The target was a DUF4250 domain-containing protein from Marinomonas, possibly just one domain of it.

Target sequence: MNLNNQNIASMDINMLFSIINLKLRNDFSSLSSLCASFEIDEQRLIERLKSGGFHFETKENQFKRDSL

Starting antibody Fv (binder residues are marked HC or LC, numbered sequentially along each chain): VH: QVQLLESGGKLVKPGGSLRLSCAASGFTFSDYGMIWIRQAPGKGLEWISYIQKSNGHAIYADSLMGRFTISRDNAKNSLYLQMNSLRTEDTAVYYCARADLVVIGGIPYTVLFAHWGQGTLVTVSS VL: DIVMTQSPLSLPVTPGEPASISCRSSQSLLLFNGQYSLEWYLQKPGQSPQLLIYLASYRASGVPDRFSGSGSGTDFTLKISRVEAEDAGVYYCMQDNQESITFGGGTKVEIK

The two are predicted to dock like this:
Amino acid sequence: MNLNNQNIASMDINMLFSIINLKLRNDFSSLSSLCASFEIDEQRLIERLKSGGFHFETKENQFKRDSL
Amino acid sequence: QVQLLESGGKLVKPGGSLRLSCAASGFTFSDYGMIWIRQAPGKGLEWISYIQKSNGHAIYADSLMGRFTISRDNAKNSLYLQMNSLRTEDTAVYYCARADLVVIGGIPYTVLFAHWGQGTLVTVSS
Amino acid sequence: DIVMTQSPLSLPVTPGEPASISCRSSQSLLLFNGQYSLEWYLQKPGQSPQLLIYLASYRASGVPDRFSGSGSGTDFTLKISRVEAEDAGVYYCMQDNQESITFGGGTKVEIK
Repeated sequence: MNLNNQNIASMDINMLFSIINLKLRNDFSSLSSLCASFEIDEQRLIERLKSGGFHFETKENQFKRDSL
Repeated sequence: QVQLLESGGKLVKPGGSLRLSCAASGFTFSDYGMIWIRQAPGKGLEWISYIQKSNGHAIYADSLMGRFTISRDNAKNSLYLQMNSLRTEDTAVYYCARADLVVIGGIPYTVLFAHWGQGTLVTVSS
Repeated sequence: DIVMTQSPLSLPVTPGEPASISCRSSQSLLLFNGQYSLEWYLQKPGQSPQLLIYLASYRASGVPDRFSGSGSGTDFTLKISRVEAEDAGVYYCMQDNQESITFGGGTKVEIK
């Protein structure tokens, strides 16, 4: 499945988290480079994942689950 | 076919440095992420670091406090672990492994480690 | 980080009898569509770890069908229907929540 602005708005939130983190772990050195490559809005991606309980950690180049 | 061979493990004193290597063959090395895992004598497995298929970014276990650096040279089919400020608790067998993505219906779900090297022993002792 | 707790720590088994190993995670390992990011590895004496089970219940290539994995949420089990001498070693569960990778502490299976 290709990432795009439509998919990130509608995809199951756990599926989105898994795909994004696996791509950051394997293929992209920054969130901005991932977003540029797929032509998706970085702020929308961050906000979508935030609504699902995930925040971005720049030092690790990974989304992390929020603490309970 | 897929072969991973670690080397460079030896006896070092606390505070010292050591570079481990992992030679890969039997697959296209640049297509895969790679991982280091260690096992202290009589203890369990501990993840150390994960590196992308390029030498662009790496993720480390929190417990390492910036003392270890993973790197790779895709032209030489080689993975490296630079270890600095070594402590006695770093005594372990160090394994490299290839990360295989589990893809179902074109969607990556997780990674698995079906291919491990034989390990190289690092002993940190006075 | 997720804590992975295995029990028992040591499991002596008579050849031909079943064995059951438990793995518990501090957080749910649920992926989308109902699968779980839980793997089982066997480390035989003097050897590197080998993959047995992935996604909680899928046998890796070449793994005998006497090995089965099950579980959901935070509680997972590896079963060996009839233990053979070659099954001796330390069994580790592993999680990958796409954030970090954590192994359980291991369960040593000994053949009596």

All structures and binding effects here came from computation, not measurement.

In the first round, asparagine in place of HC His57 (CDR-H2) was predicted to bind less well than the starting design. The histidine had rested against the target's Ser29 and Asn61, and the variant could not be placed reliably. The smaller amide may have covered that surface less well than a ring.

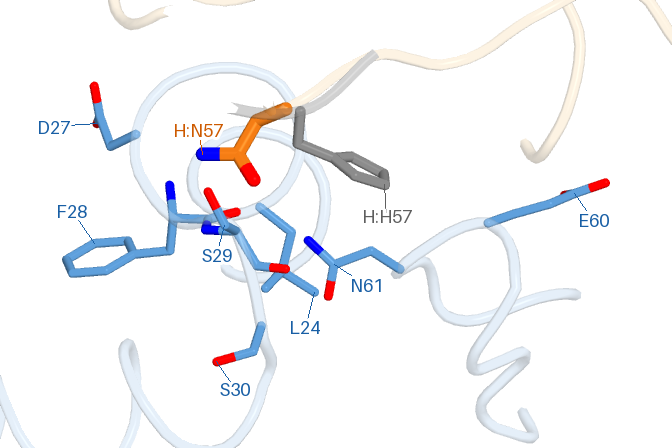
Asparagine (orange) in place of HC His57 (gray), laid onto the earlier pose, with target residues including Ser29 and Asn61 in blue. Only one of the repeated predictions is pictured each time, with dashes for its possible hydrogen bonds; a bond that most other predictions lack is treated as absent in the text.

With glycine in place of LC Glu99 (CDR-L3), predicted binding weakened. The glutamate had leaned on the target's Lys64 and held Arg65 by a salt bridge and a backbone hydrogen bond. No dependable pose emerged, suggesting that the loop, as it then stood, relied on that anchor.

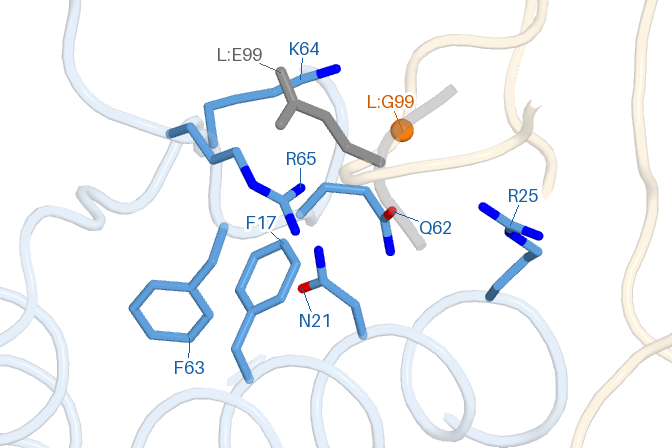
Glycine in place of LC Glu99, laid onto the earlier pose near the target's Lys64 and Arg65.

After leucine went in place of LC Phe32 (CDR-L1), the computed affinity was lower. The ring had lain against the target's Met15, a favorable sulfur and aromatic pairing. Leucine kept the hydrophobicity but perhaps lacked the flat face needed, though its pose was too uncertain to tell.

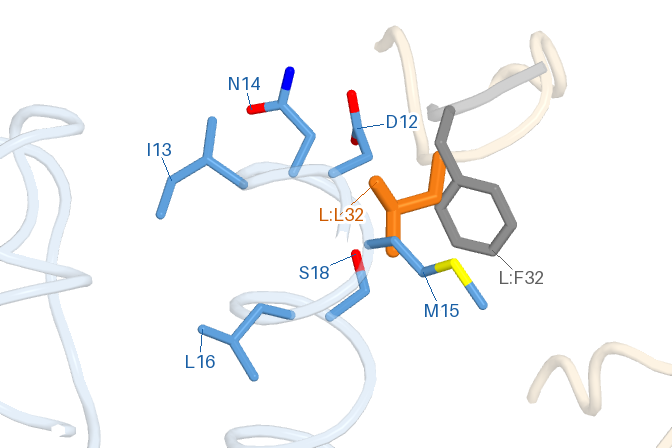
Leucine in place of LC Phe32, laid onto the earlier pose near the target's Asn14, Met15 and Ser18.

Alanine in place of HC Gly33 (CDR-H1), with phenylalanine in place of LC Ser100 (CDR-L3), was expected to bind worse than the current lead, still the starting design. The original residues had only grazed the target's Asn26 and Arg25, respectively. The variant's placement was unclear, and added bulk at either site could have been responsible.

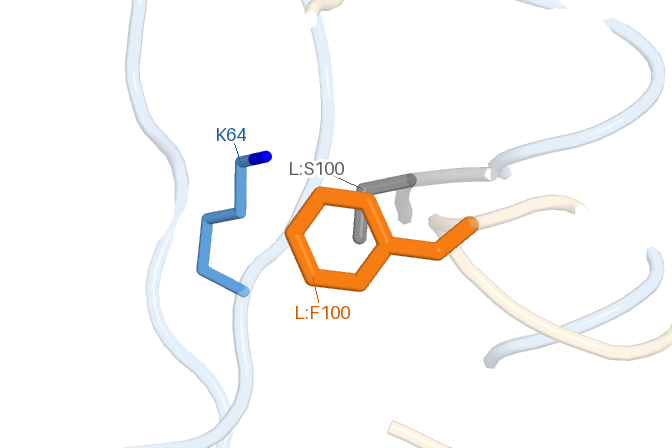
Phenylalanine in place of LC Ser100, with the target's Lys64.

Proline in place of LC Glu99 also performed worse than the current lead in the predictions, with no settled pose. Like glycine, it gave up the charge that had paired with the target's Arg65, and it constrained the backbone as well.

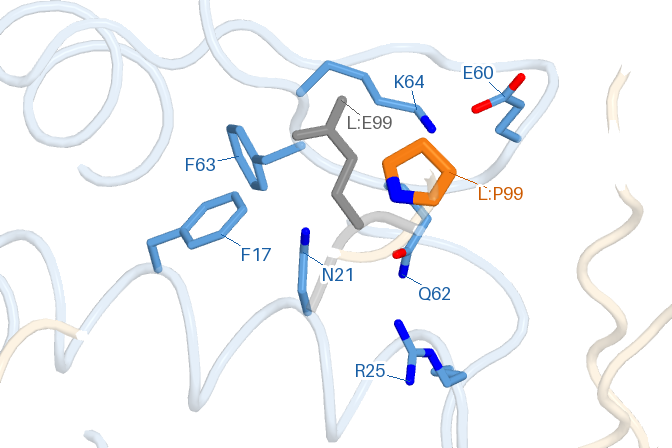
Proline in place of LC Glu99, laid onto the earlier pose near the target's Phe17, Gln62 and Lys64.

With serine in place of HC Leu101 (CDR-H3) and histidine in place of LC Asn97 (CDR-L3), affinity probably sank below the current lead's. The leucine had brushed the target's Leu22 and Asn26, while the asparagine had sat against Arg65 and hydrogen-bonded to it through the backbone. The new pose was unreliable, and neither substitution could be singled out.

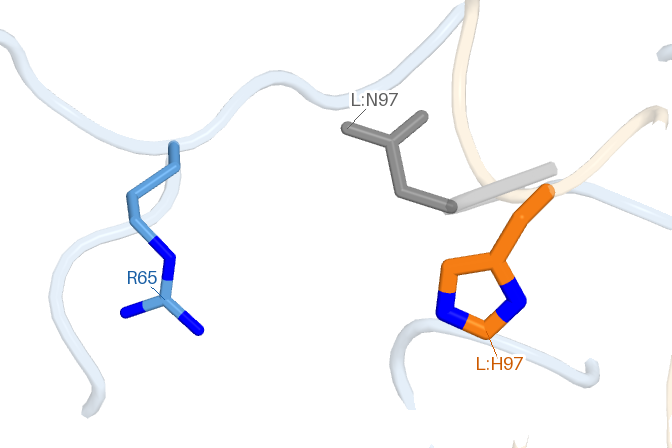
Histidine in place of LC Asn97, with the target's Arg65.

Lysine in place of HC Ser54 (CDR-H2), with glutamine in place of HC Val111 (CDR-H3), was predicted to bind better, and the pair became the current lead. Neither residue at HC 54 made lasting contact. Valine had just reached the target's Arg25, whereas glutamine hydrogen-bonded to Asn26, although HC Tyr50 stopped packing there. The amide pairing was a plausible source of the gain, but was not tested alone.

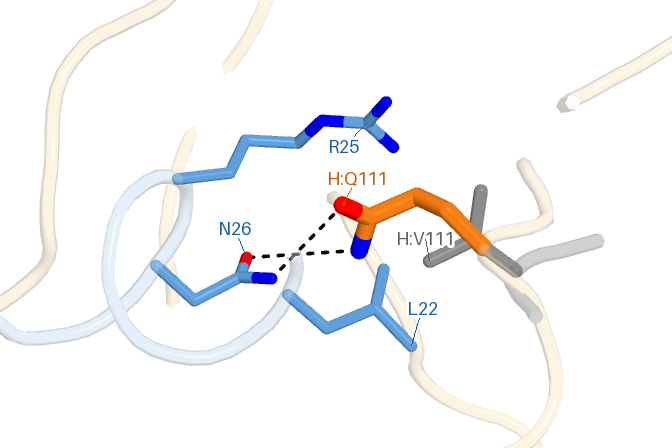
Glutamine in place of HC Val111, with the target's Leu22, Arg25 and Asn26.

With arginine in place of LC Glu99, modelled binding weakened sharply. In the current lead, the glutamate had touched the target's Phe17 and formed salt bridges with Lys64 and Arg65. A long cation was presumably repelled there, and no trustworthy pose was found.

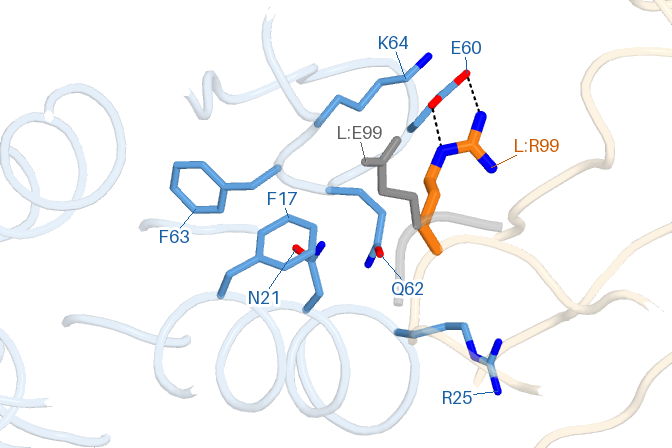
Arginine in place of LC Glu99, with the target's Phe17, Arg25 and Lys64.

After glycine went in place of LC Gln98 (CDR-L3), predicted affinity was higher, making this the current lead. Glutamine had packed against the target's Phe17, Ser18 and Leu22, with a backbone hydrogen bond to Asn21, while glycine only skimmed the surface. However, HC His57 gained a hydrogen bond to the backbone of Ser29, HC Ile59 met Glu60, and HC Leu101 met Asn26. HC Asp62 also left the like-charged Glu60. Despite some lost packing, removing the side chain seemed to let the heavy chain seat better.

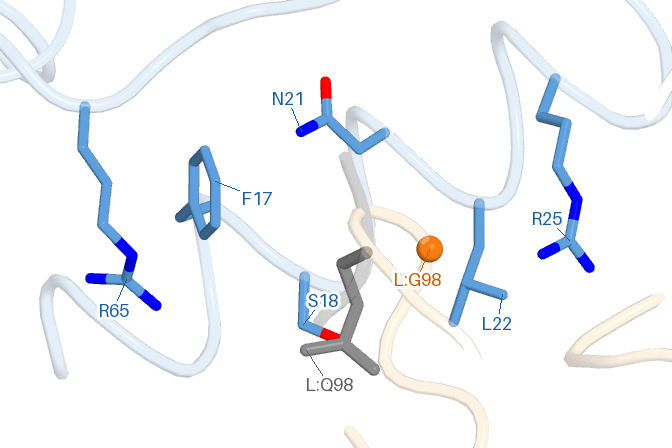
Glycine in place of LC Gln98, with the target's Phe17, Ser18, Asn21 and Leu22.

Valine in place of HC Ala58 (CDR-H2), with tryptophan in place of LC Glu99, was expected to bind far worse than the current lead. HC 58 stayed at the fringe of the target's Glu60, but HC Ile59 lost its contact there. Tryptophan lay against Phe17 and Asn21 and surrendered the Arg65 salt bridge. That looked a poor trade, though valine may have contributed.

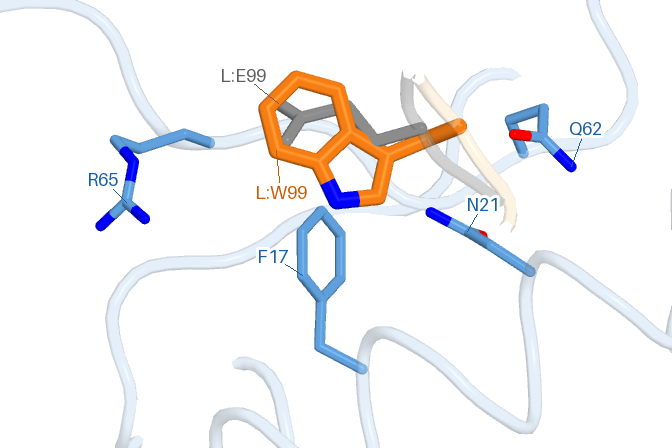
Tryptophan in place of LC Glu99, with the target's Phe17, Asn21 and Arg65.

Tryptophan in place of HC Gln52 (CDR-H2), with tyrosine in place of HC His57, performed far worse than the current lead in the modelling. The glutamine had hydrogen-bonded to the target's backbone at Leu24 and Phe28, and the histidine at Ser29. Larger rings may not have fitted these close polar contacts, but no clear pose showed which mattered.

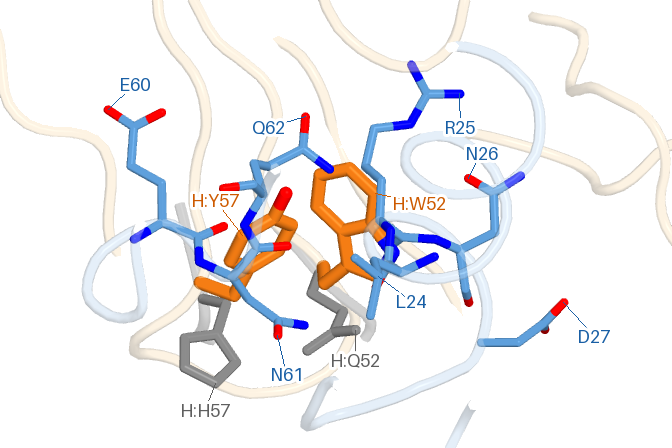
Tryptophan in place of HC Gln52 and tyrosine in place of HC His57, laid onto the earlier pose near the target's Leu24, Arg25 and Asn61.

With isoleucine in place of HC Leu101, affinity probably stayed level, and the current lead was kept. Both isomers packed against the target's Asn26, suggesting that either shape would serve. HC Tyr50 lost its hydrogen bond to Asn26 and HC Lys53 its salt bridge with Asp27, so the contacts did not fully explain the tie.

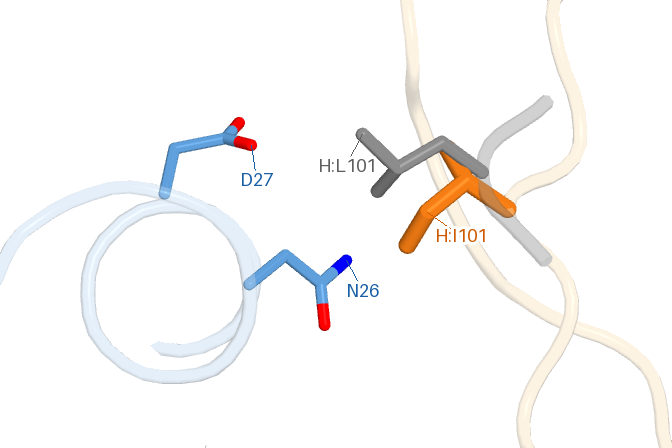
Isoleucine in place of HC Leu101, with the target's Asn26 and Asp27.

Valine in place of HC Gln111, with glutamine in place of LC Gly98, came out far below the current lead in predicted binding. These reversions removed the amide bonded to the target's Asn26 and restored bulk near Leu22, leaving the pose uncertain. Only HC Lys54 still differed from the start, so it apparently could not sustain the gains alone.

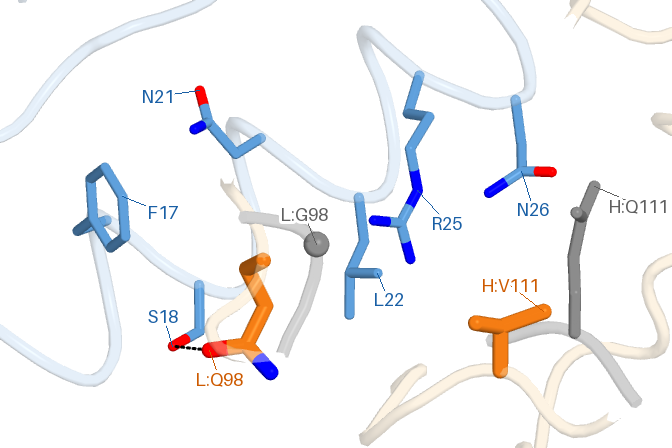
Glutamine in place of LC Gly98 and valine in place of HC Gln111, with the target's Ser18, Leu22 and Asn26.

With phenylalanine in place of HC Tyr109 (CDR-H3) and tyrosine in place of LC Gly98, computed binding weakened. HC 109 remained marginal, near the target's Leu22. The new tyrosine covered Ser18, Asn21, Leu22 and Arg25, but HC Tyr50 lost its bond to Asn26, HC Lys53 its salt bridge with Asp27, and HC His57 its packing against Ser29. Filling LC 98 may have unseated CDR-H2, although the phenylalanine was not tested separately.

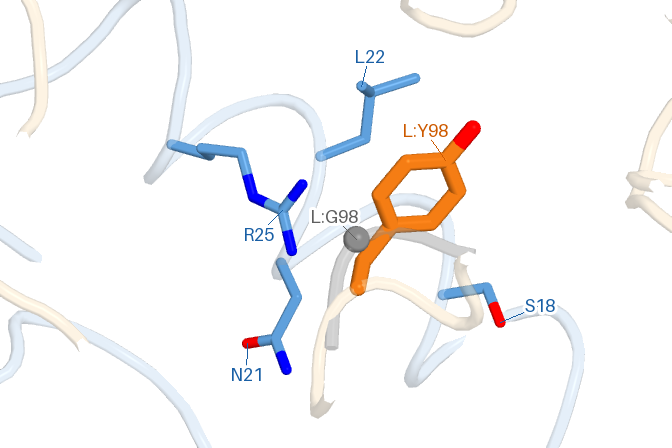
Tyrosine in place of LC Gly98, with the target's Ser18, Asn21, Leu22 and Arg25.

After glycine went in place of LC Glu99 again, predicted affinity was higher, and this became the current lead. The contacts with the target's Phe17 and Arg65 gave way to a backbone hydrogen bond to Arg25. The pose shifted, bringing HC Leu101 and HC Pro108 onto Leu22 and HC Gln52 onto Asn26, while HC His57 left Asn61 and HC Ile59 left Arg25 and Gln62. Unlike in the second round, HC Lys54, HC Gln111 and LC Gly98 were present. Adjacent glycines perhaps allowed a fit that made the salt bridge dispensable.

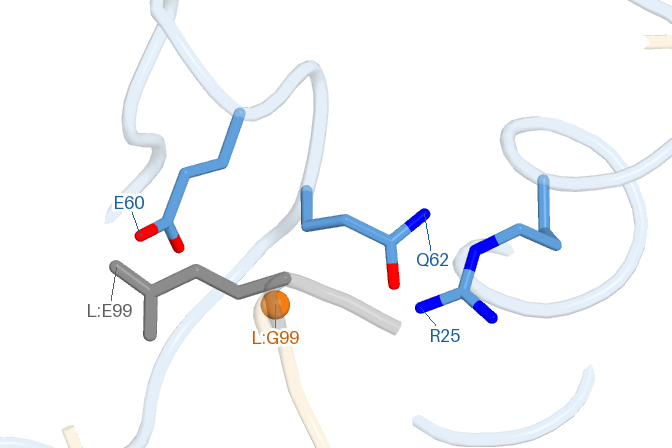
Glycine in place of LC Glu99, with the earlier binder laid onto the new pose near the target's Arg25, Glu60 and Gln62.

Serine in place of HC Tyr50 (CDR-H2) was expected to bind far worse than the current lead. Tyrosine had lain against the target's Arg25 and hydrogen-bonded to its backbone and to Asn26. Serine, probably too short, made no lasting contact. The binder moved, gaining contacts at Glu60 and Gln62 but losing the Leu22 packing and the bond from HC Gln111 to Asn26.

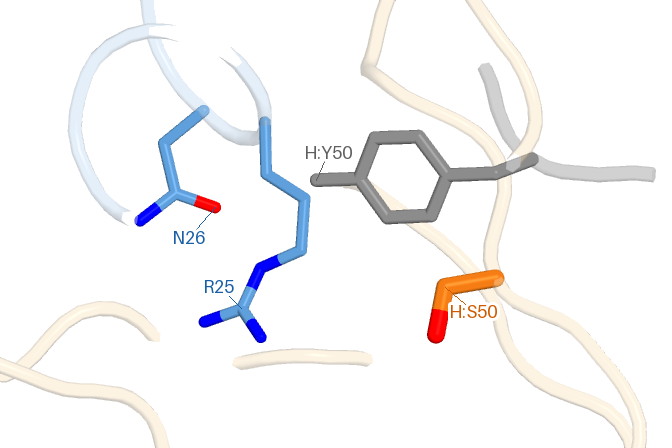
Serine in place of HC Tyr50, with the target's Arg25 and Asn26.

Asparagine in place of LC Asp96 (CDR-L3) performed far worse than the current lead in the predictions. The salt bridge with the target's Arg25 became a neutral hydrogen bond, while LC Leu30 lost its backbone bond to Arg65 and LC Leu31 its hold on Ser18. Since the shape hardly changed, the charge was probably what counted.

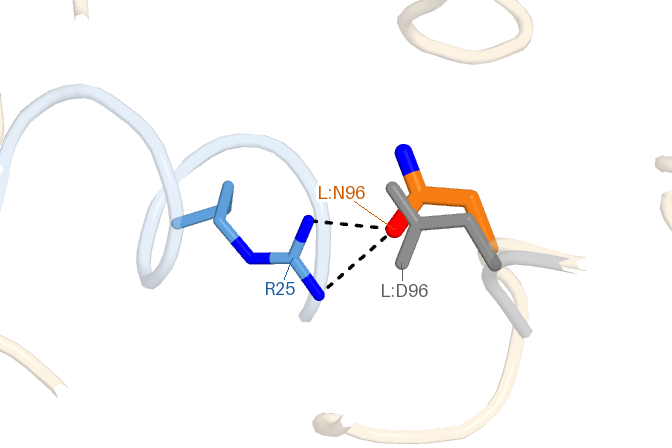
Asparagine in place of LC Asp96, with the target's Arg25.

With serine in place of HC Tyr50 and valine in place of HC Tyr109, affinity probably fell far below the current lead's. Valine, like the tyrosine before it, only grazed the target's Leu22. Serine again lost Arg25 and Asn26, and the shifted binder again gave up its Leu22 packing. Serine alone had done much the same, making it the likely cause.

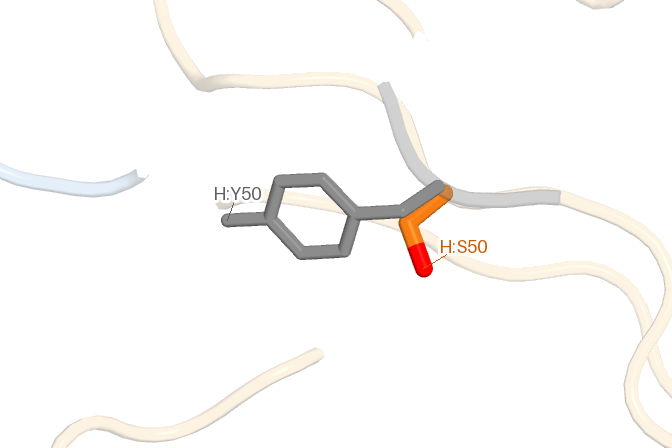
Serine in place of HC Tyr50, with the earlier binder laid onto the new pose and no target residue close enough to draw.

The best design overall carried HC Lys54, HC Gln111, LC Gly98 and LC Gly99. It was predicted to bind far better than the start, with moderate confidence in the modelled interface.

Final sequence: VH: QVQLLESGGKLVKPGGSLRLSCAASGFTFSDYGMIWIRQAPGKGLEWISYIQKKNGHAIYADSLMGRFTISRDNAKNSLYLQMNSLRTEDTAVYYCARADLVVIGGIPYTQLFAHWGQGTLVTVSS VL: DIVMTQSPLSLPVTPGEPASISCRSSQSLLLFNGQYSLEWYLQKPGQSPQLLIYLASYRASGVPDRFSGSGSGTDFTLKISRVEAEDAGVYYCMQDNGGSITFGGGTKVEIK

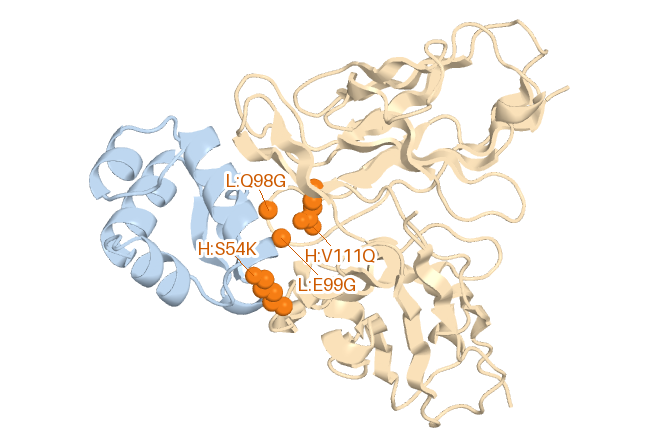
The final complex, with the target pale blue, the binder pale orange and side chains that differ from the start as orange spheres.

The predictions favored a binder centered on the target's helical Arg25 and Asn26. The clearest needs were a negative charge at LC 96 for Arg25 and a tyrosine at HC 50 reaching both residues. Glutamines at HC 52 and HC 111 supplied further hydrogen bonds, though neither was tested alone. Around this core, HC Lys53 paired with Asp27, HC His57 rested on Ser29, the nonpolar HC Leu101 and HC Pro108 covered Leu22, and LC Phe32 lay against Met15.

The models also favored glycine at LC 98, and at LC 99 only once the other retained substitutions were present. Before that, glutamate had done best there. They disfavored shortening HC Tyr50, neutralizing LC Asp96, placing a positive charge at LC 99, and enlarging HC 52 and HC 57 together. Designs with large side chains at LC 98 or LC 99 fared worse even when those residues touched more of the target.